# Side-chain substitutions in a nanobody against a PhoU domain-containing protein

The target is a PhoU domain-containing protein from an unclassified Methylobacterium.

Target sequence: MRDLSPEDAQAVDRLAFHLLREAYCDLAGVMMRANAEAARTVLGTIEQRLTDTLGRFHSETAEGAASTAIVIAVGDRIGDVMDEAQNRTGAGASALRRAADPRS

Starting nanobody, numbered sequentially along the chain: EVQLVESGGGLVQPGGSLRLSCVGSGRIDSIASIGWYRQAPGQEPEFLARIWRRGGTLYADSVKGRFTISRDLAKSTVYLQMDYLKPEDTAVYYCNATFRYTDDEAWGQGTQVTVSS

The predicted pose of the binder on its target:
Amino acid sequence: MRDLSPEDAQAVDRLAFHLLREAYCDLAGVMMRANAEAARTVLGTIEQRLTDTLGRFHSETAEGAASTAIVIAVGDRIGDVMDEAQNRTGAGASALRRAADPRS
Amino acid sequence: EVQLVESGGGLVQPGGSLRLSCVGSGRIDSIASIGWYRQAPGQEPEFLARIWRRGGTLYADSVKGRFTISRDLAKSTVYLQMDYLKPEDTAVYYCNATFRYTDDEAWGQGTQVTVSS
Repeated sequence: MRDLSPEDAQAVDRLAFHLLREAYCDLAGVMMRANAEAARTVLGTIEQRLTDTLGRFHSETAEGAASTAIVIAVGDRIGDVMDEAQNRTGAGASALRRAADPRS
Repeated sequence: EVQLVESGGGLVQPGGSLRLSCVGSGRIDSIASIGWYRQAPGQEPEFLARIWRRGGTLYADSVKGRFTISRDLAKSTVYLQMDYLKPEDTAVYYCNATFRYTDDEAWGQGTQVTVSS
């Protein structure tokens, strides 16, 4: 495994996160087209499980203002992804959606 | 721009209960999460509980089982139900909002809770 500079390692993580976020949102879009009510329930359950995992992580590490702030920030970012996932309209991938709405 | 107003504080006997309310106004659609903190005189602020847009919750270990965070979306209100109150729970209680896509926060003015005989 090659050694990366701290800057390059961060760039790798940011790109990987972006791609996984897009894949997750595309999957959620498929679910929303099939049954929006069920999809919202599943997405809500997933968010709850992620939040529960953050709570266990928070309890298992030394608590402090910085640790709590990190957990809250992670939870907020998860919520942002879940908002995007519920707003996806489905198949045709992000590229087609971007072509149809160039303003964003 | 979001304003938060806490209410429901007061004097209660040990073992009693209170429900605090945090009412949001303004651009509340921009809120990522709402949390509760408390601060007693001479102490650092203490995180208590937080709720995210879709209902996920986080609690400090010190209050699990006694405090419950909840919300009423129609009233733009987040609640903190506090049960089995102890003198050690005496503090000013604050609600806090974090916002989508930014590091910004908003705080309420606080509501006093006093637990004594």

All structures and effects described here are model predictions, and none has been tested by experiment.

## CDR2 and CDR3 against the target helices

Bearing the W52Y substitution in CDR2, the binder is predicted to bind the target less strongly than the starting design. The tryptophan lies against target T51, I72 and G75, with hydrogen bonds to the G75 backbone and to D76. Tyrosine rests on target T51, G75 and D76 but loses I72 and both bonds. Glycine leaves a helix surface exposed, and the broader indole probably covers it better. W52 stays.

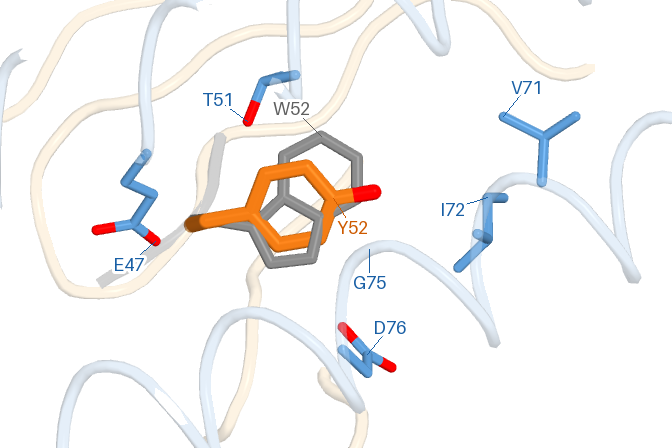
W52Y near target T51, I72, G75 and D76, with the old side chain in gray, the new one in orange and target residues in blue. The close-ups each come from a single predicted structure, whose polar contacts are dashed; the text follows the consensus of the predictions, so the two can differ.

Upon T98S in CDR3, the complex is expected to form about as readily. Both side chains hydrogen-bond to target D76, so the methyl group of threonine appears to add little. The substitution is not carried forward.

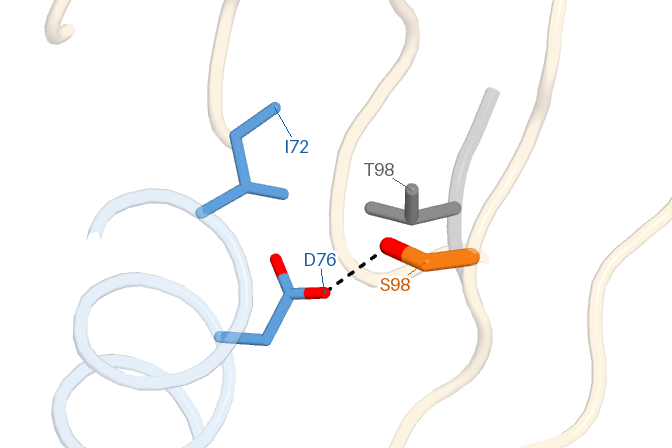
T98S beside target I72 and D76.

The G55R substitution in CDR2 is roughly neutral with respect to predicted affinity. The glycine only grazes target Q48, whereas arginine lies against target G44. Meanwhile binder R54 loses its salt bridge to target E47, and binder Y101 leaves target D80. Gain and losses may offset one another, and the glycine is retained.

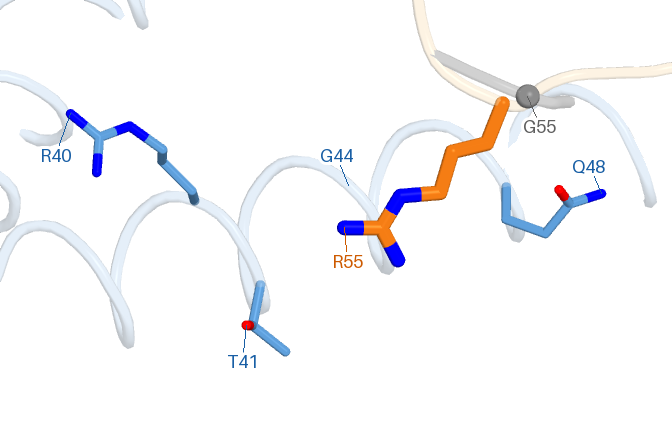
G55R with target R40, T41, G44 and Q48.

By the model's reckoning, the L58H variant, also in CDR2, is a weaker binder than the best design so far. Leucine packs against target V71. Histidine keeps that contact, reaches target G55 and H58, and hydrogen-bonds to the latter. These added contacts do not explain the decline, although partly burying a polar ring beside a valine may carry a cost. Leucine remains.

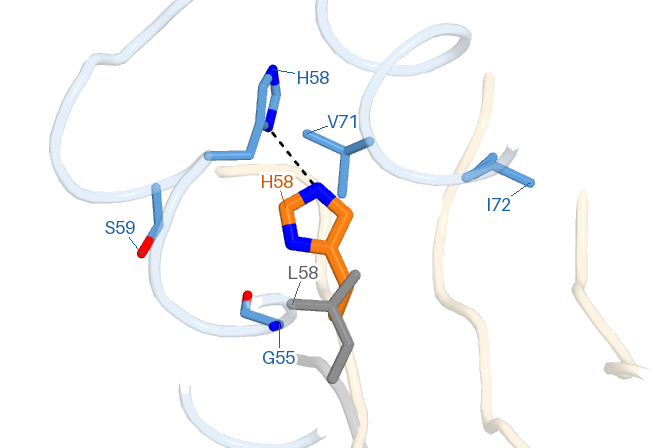
Binder L58H among target G55, H58, S59, V71 and I72.

Y101K in CDR3 is a predicted gain for binding. The tyrosine rests against target D80, while the lysine engages that residue through a backbone hydrogen bond. Such a bond needs no particular side chain, so the benefit may come from a small adjustment of the loop or from positive charge near an acidic surface. This variant becomes the best design so far.

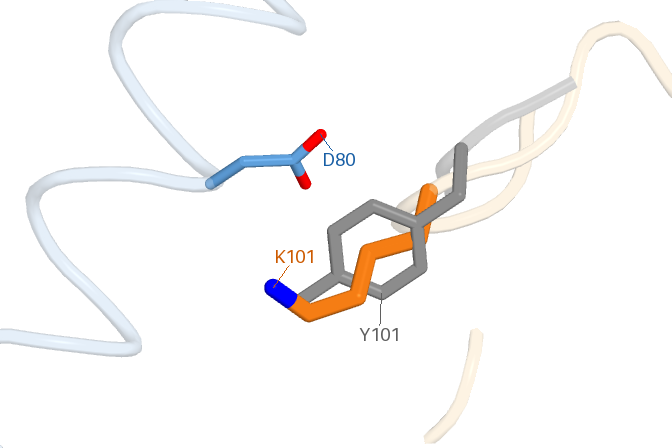
Y101K next to target D80.

## The CDR2 turn and CDR1

Bearing both W52T and G55T, the binder is predicted to bind far less strongly. Neither threonine holds a steady contact, so the tryptophan's packing on target T51, I72 and G75 disappears along with its hydrogen bonds. Binder R53 and R100 also lose contacts with target D83. Removing the large ring is a plausible cause, since binder G55 only brushed target E47 and Q48, but the pair does not separate the two effects. Both are discarded.

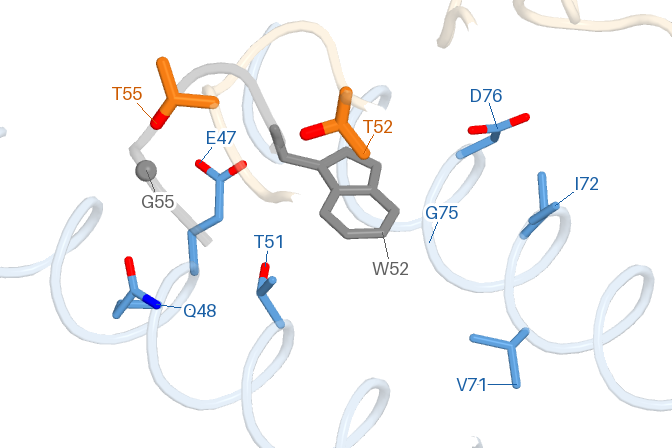
W52T and G55T with target E47, Q48, T51, I72, G75 and D76.

Upon G56K in CDR2, the complex is expected to form more readily. The glycine merely skims target E47, Q48 and T51. Lysine is long enough to lie along E47 and hydrogen-bond to Q48, and its charge probably suits the nearby glutamate.

The surrounding contacts also shift. Binder F47, W52 and R54 gain packing against target H58, D76 and G79, respectively, while binder W52, R53 and L58 lose packing against target T51, D83 and V71. K56 joins K101 in the best design so far.

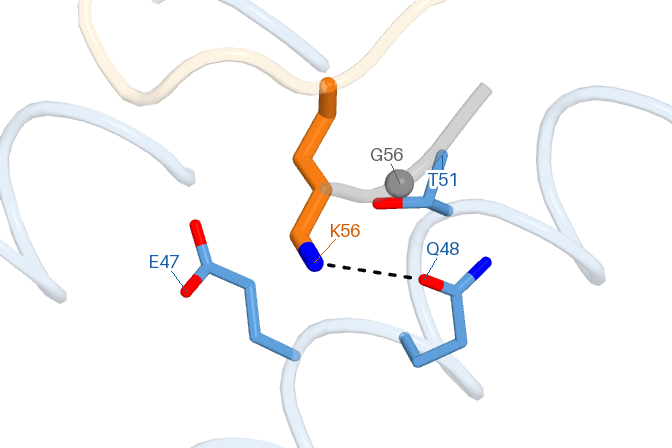
G56K beside target E47, Q48 and T51.

The I28T substitution in CDR1 leaves predicted affinity about the same. Neither residue makes a lasting contact with the target, which plausibly explains why exchanging a hydrophobic side chain for a polar one matters little. Isoleucine is kept.

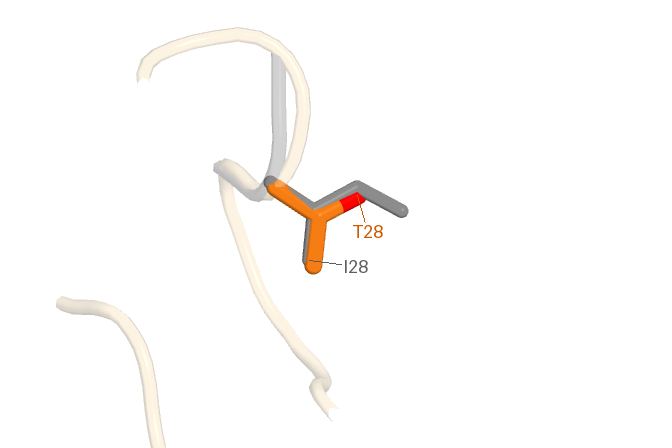
I28T, with no target residue close enough to be drawn.

## The surfaces around target I72 and D83

By the model's reckoning, the variant combining W52Y with R100H in CDR3 is a far weaker binder than the best design so far. Beforehand, W52 covers target I72, G75 and D76 and hydrogen-bonds to D76, while binder R100 only just reaches target D80. The variant cannot be placed on the target with confidence, so its contacts are unknown. W52Y was already unfavorable alone, and losing a positive charge may compound it, but R100H is not isolated. Neither is adopted.

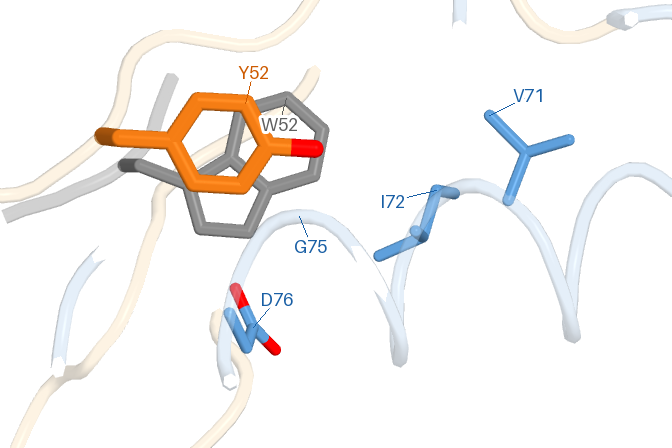
W52Y with target V71, I72, G75 and D76.

R50V together with Y59L, both in CDR2, is a computed gain for binding. Valine packs against target I72 as the arginine did, offering a compact nonpolar partner without bringing a charge to a hydrophobic surface. The tyrosine had only a glancing contact with target E63, and leucine makes no steady one.

Binder W52 now reaches target V71 and hydrogen-bonds to the I72 backbone, and binder R53 gains a salt bridge to target D80. Binder S33, W52 and T98 all lose their hydrogen bonds to target D76, which suggests that these bonds are dispensable in this arrangement. Neither substitution can be credited alone, and both enter the best design so far.

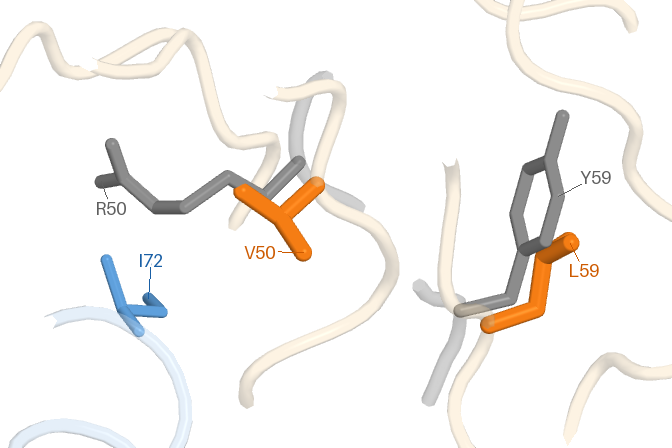
R50V and Y59L, with target I72.

Bearing R53Y and R54L in CDR2, the binder is predicted to bind far less strongly. R53 forms salt bridges with target D80 and D83. R54 bridges target E47 and D83 while packing against E47, G79 and M82. In the variant, tyrosine packs and hydrogen-bonds with target D83 and R98, and leucine lies against target M82 and D83, but all those salt bridges are gone.

Binder V50 also leaves target I72. Binder W52 and T98 regain bonds to target D76, and binder K56 meets target T51, without making up the difference. Removing two positive charges from an acidic patch is the likely cause, and both arginines stay.

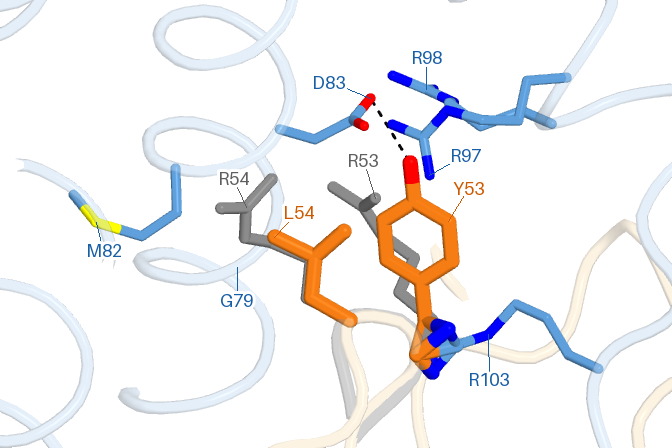
R53Y and R54L near target G79, M82, D83 and R98, with the old binder superposed on the new pose.

Upon W52Y alone, now in the design carrying V50, K56, L59 and K101, the complex is expected to form less readily. Tyrosine keeps the packing on target I72 and G75, but no longer packs on V71, and its hydrogen bond goes to the backbone of V71 instead of I72. Binder V50 loses target I72, and binder K56 loses its bond to target Q48.

New contacts from binder Y37, K56 and L58 to target T68, T51 and L54, respectively, do not compensate. The preference for tryptophan thus holds in two backgrounds, probably because its shape also helps to seat neighboring residues. W52 is retained.

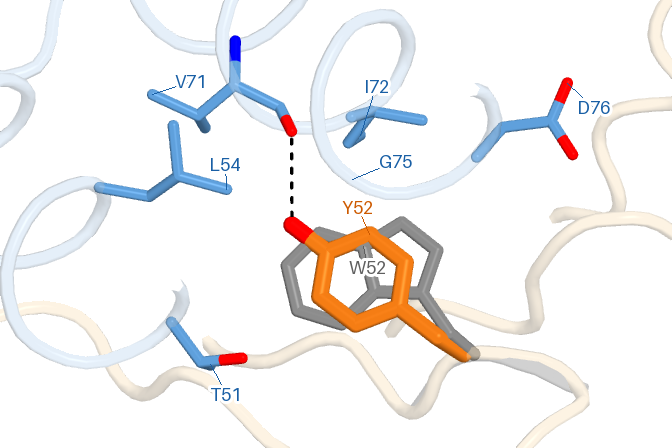
W52Y among target T51, L54, V71, I72, G75 and D76.

## CDR3 and the CDR2 contact face

The F99H substitution in CDR3 has little effect on predicted affinity. Both rings make only marginal contact with target D76, so the added polarity apparently has little to act on. Phenylalanine remains.

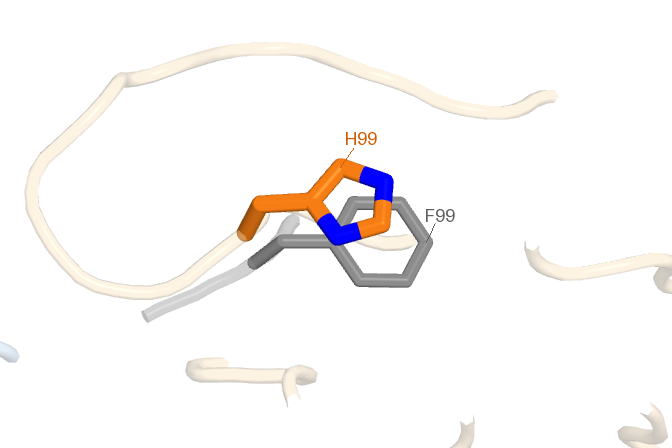
F99H, with no target residue near enough to be shown.

By the model's reckoning, the L58R variant is a far weaker binder than the best design so far. The leucine now sits against target G55, and with arginine no reliable binding arrangement emerges. Taken with L58H, this suggests that the site accommodates a moderate nonpolar side chain better than a polar or charged one. L58 is kept.

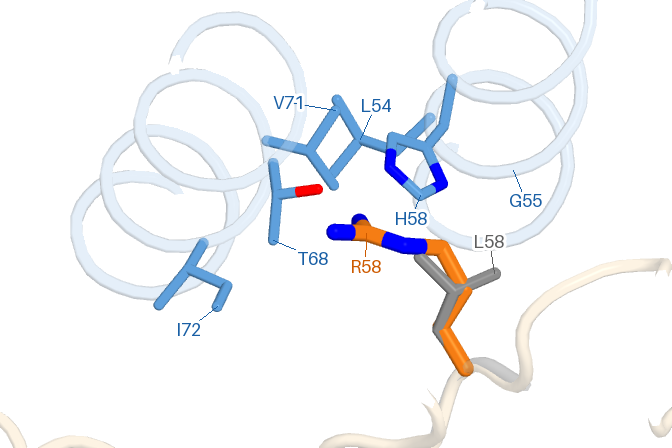
L58R near target L54, G55, H58 and V71, with the variant superposed on the earlier design's pose.

R54S combined with L58V is a large predicted loss for binding. The model cannot position this variant confidently. Serine has neither the reach nor the charge to reproduce the salt bridges of R54 to target E47 and D83, and valine may fall short of target G55, where the leucine rests. Either or both could be responsible, and neither is carried forward.

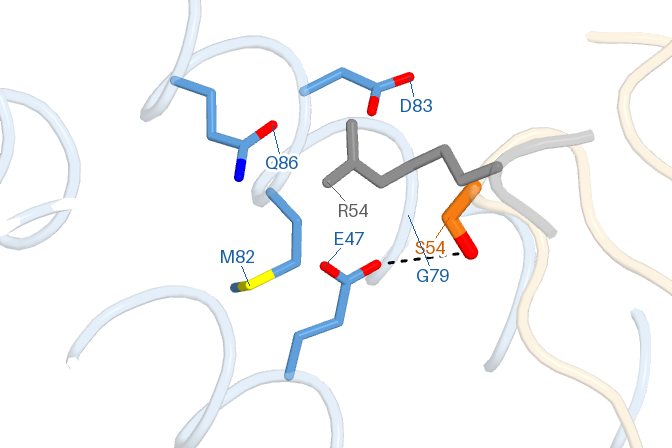
R54S with target E47, G79, M82, D83 and Q86.

Bearing R53H, the binder is predicted to bind with about unchanged strength. Histidine gives up the salt bridges to target D80 and D83, but hydrogen-bonds to D83 and packs against target G79. Binder F47 gains contact with target I72, and binder W52 and T98 bond to target D76 again. Position 53 can therefore do without arginine in the model, perhaps because these contacts compensate while R54 is still present. With no clear gain, R53 stays.

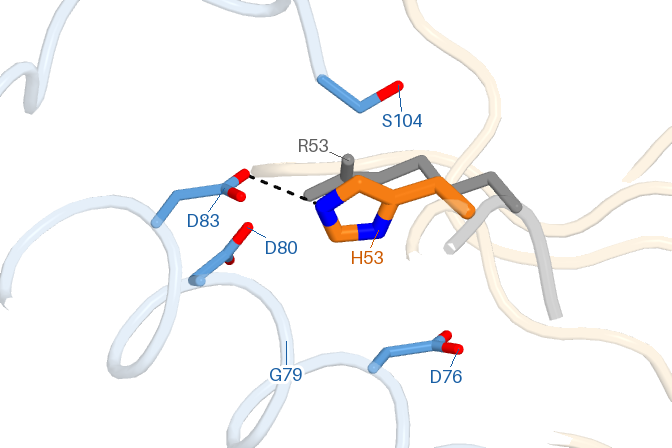
R53H beside target D76, G79, D80 and D83.

Upon W52T together with T98V, the complex is expected to form far less readily. No dependable placement is found for this variant. Binder T98 was only grazing target I72, whereas W52 covered target V71, I72 and G75 and bonded to the I72 backbone. Loss of the indole is the likelier explanation, consistent with every other replacement at 52, though T98V may contribute. Both are set aside.

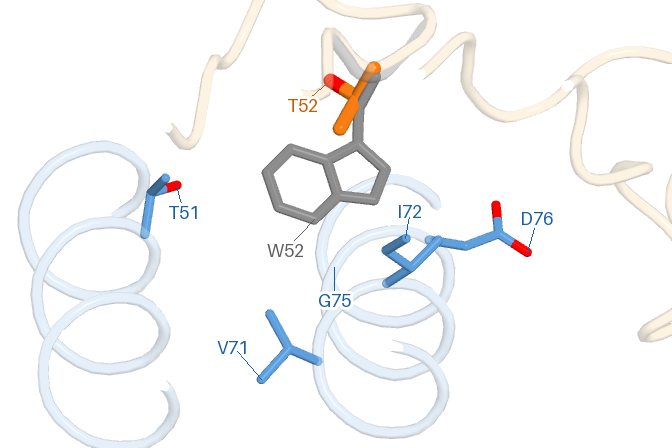
W52T near target V71, I72, G75 and D76, with the variant superposed on the earlier design's pose.

The F99L substitution is approximately neutral for predicted affinity. Leucine loses the phenylalanine's faint contact with target D76. Binder D103 gains a salt bridge to target R77 but also approaches the like charge of D76, and these effects may cancel. F99 is retained.

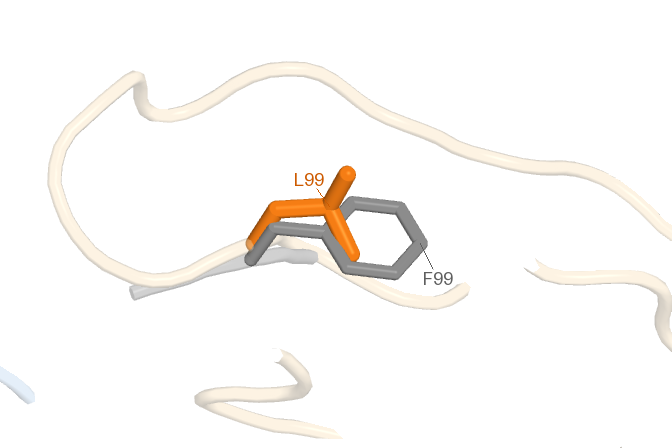
F99L, with no target residue within drawing range.

## The resulting design

The best design overall carries R50V, G56K, Y59L and Y101K. It is predicted to bind far better than the starting nanobody, and its interface is modelled with confidence.

Final sequence: EVQLVESGGGLVQPGGSLRLSCVGSGRIDSIASIGWYRQAPGQEPEFLAVIWRRGKTLLADSVKGRFTISRDLAKSTVYLQMDYLKPEDTAVYYCNATFRKTDDEAWGQGTQVTVSS

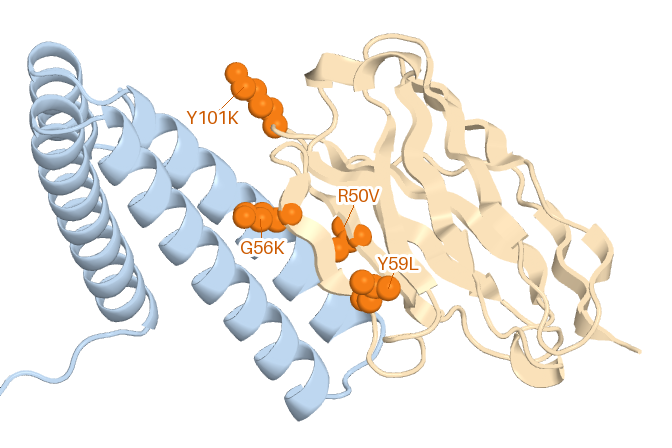
The whole final complex, with the target in pale blue, the binder in pale orange and the side chains that differ from the start as orange spheres.

## What the target wants from a binder

The predictions favor an interface carried mainly by CDR2, with nonpolar side chains against the patch around target I72. Binder position 52 wants tryptophan, which covers target V71, I72 and G75 and donates a backbone hydrogen bond. Leucine is preferred at binder 58, against target G55. Valine suits binder 50, against target I72, although its benefit is seen only together with L59. Binder A32 and framework residues F47 and D61 add contacts but were never varied.

Toward the target's acidic residues, the predictions favor long, positively charged side chains. Binder R54 spans target E47 and D83, binder K56 engages target E47 and Q48, and binder R53 and R100 pair with target D80. Histidine is tolerated at 53. Lysine is preferred to tyrosine at binder 101, although it holds no steady contact in the final complex. Binder positions 28 and 99 accept the alternatives tried, as do 55 with arginine and 98 with serine.

The changes to avoid, by the same predictions, are smaller side chains at 52, histidine or arginine at 58, and probably any loss of R54, which was replaced only alongside other substitutions. Extra hydrogen bonds are a poor guide by themselves, since predicted binding can fall as one is added and rise as those to target D76 disappear.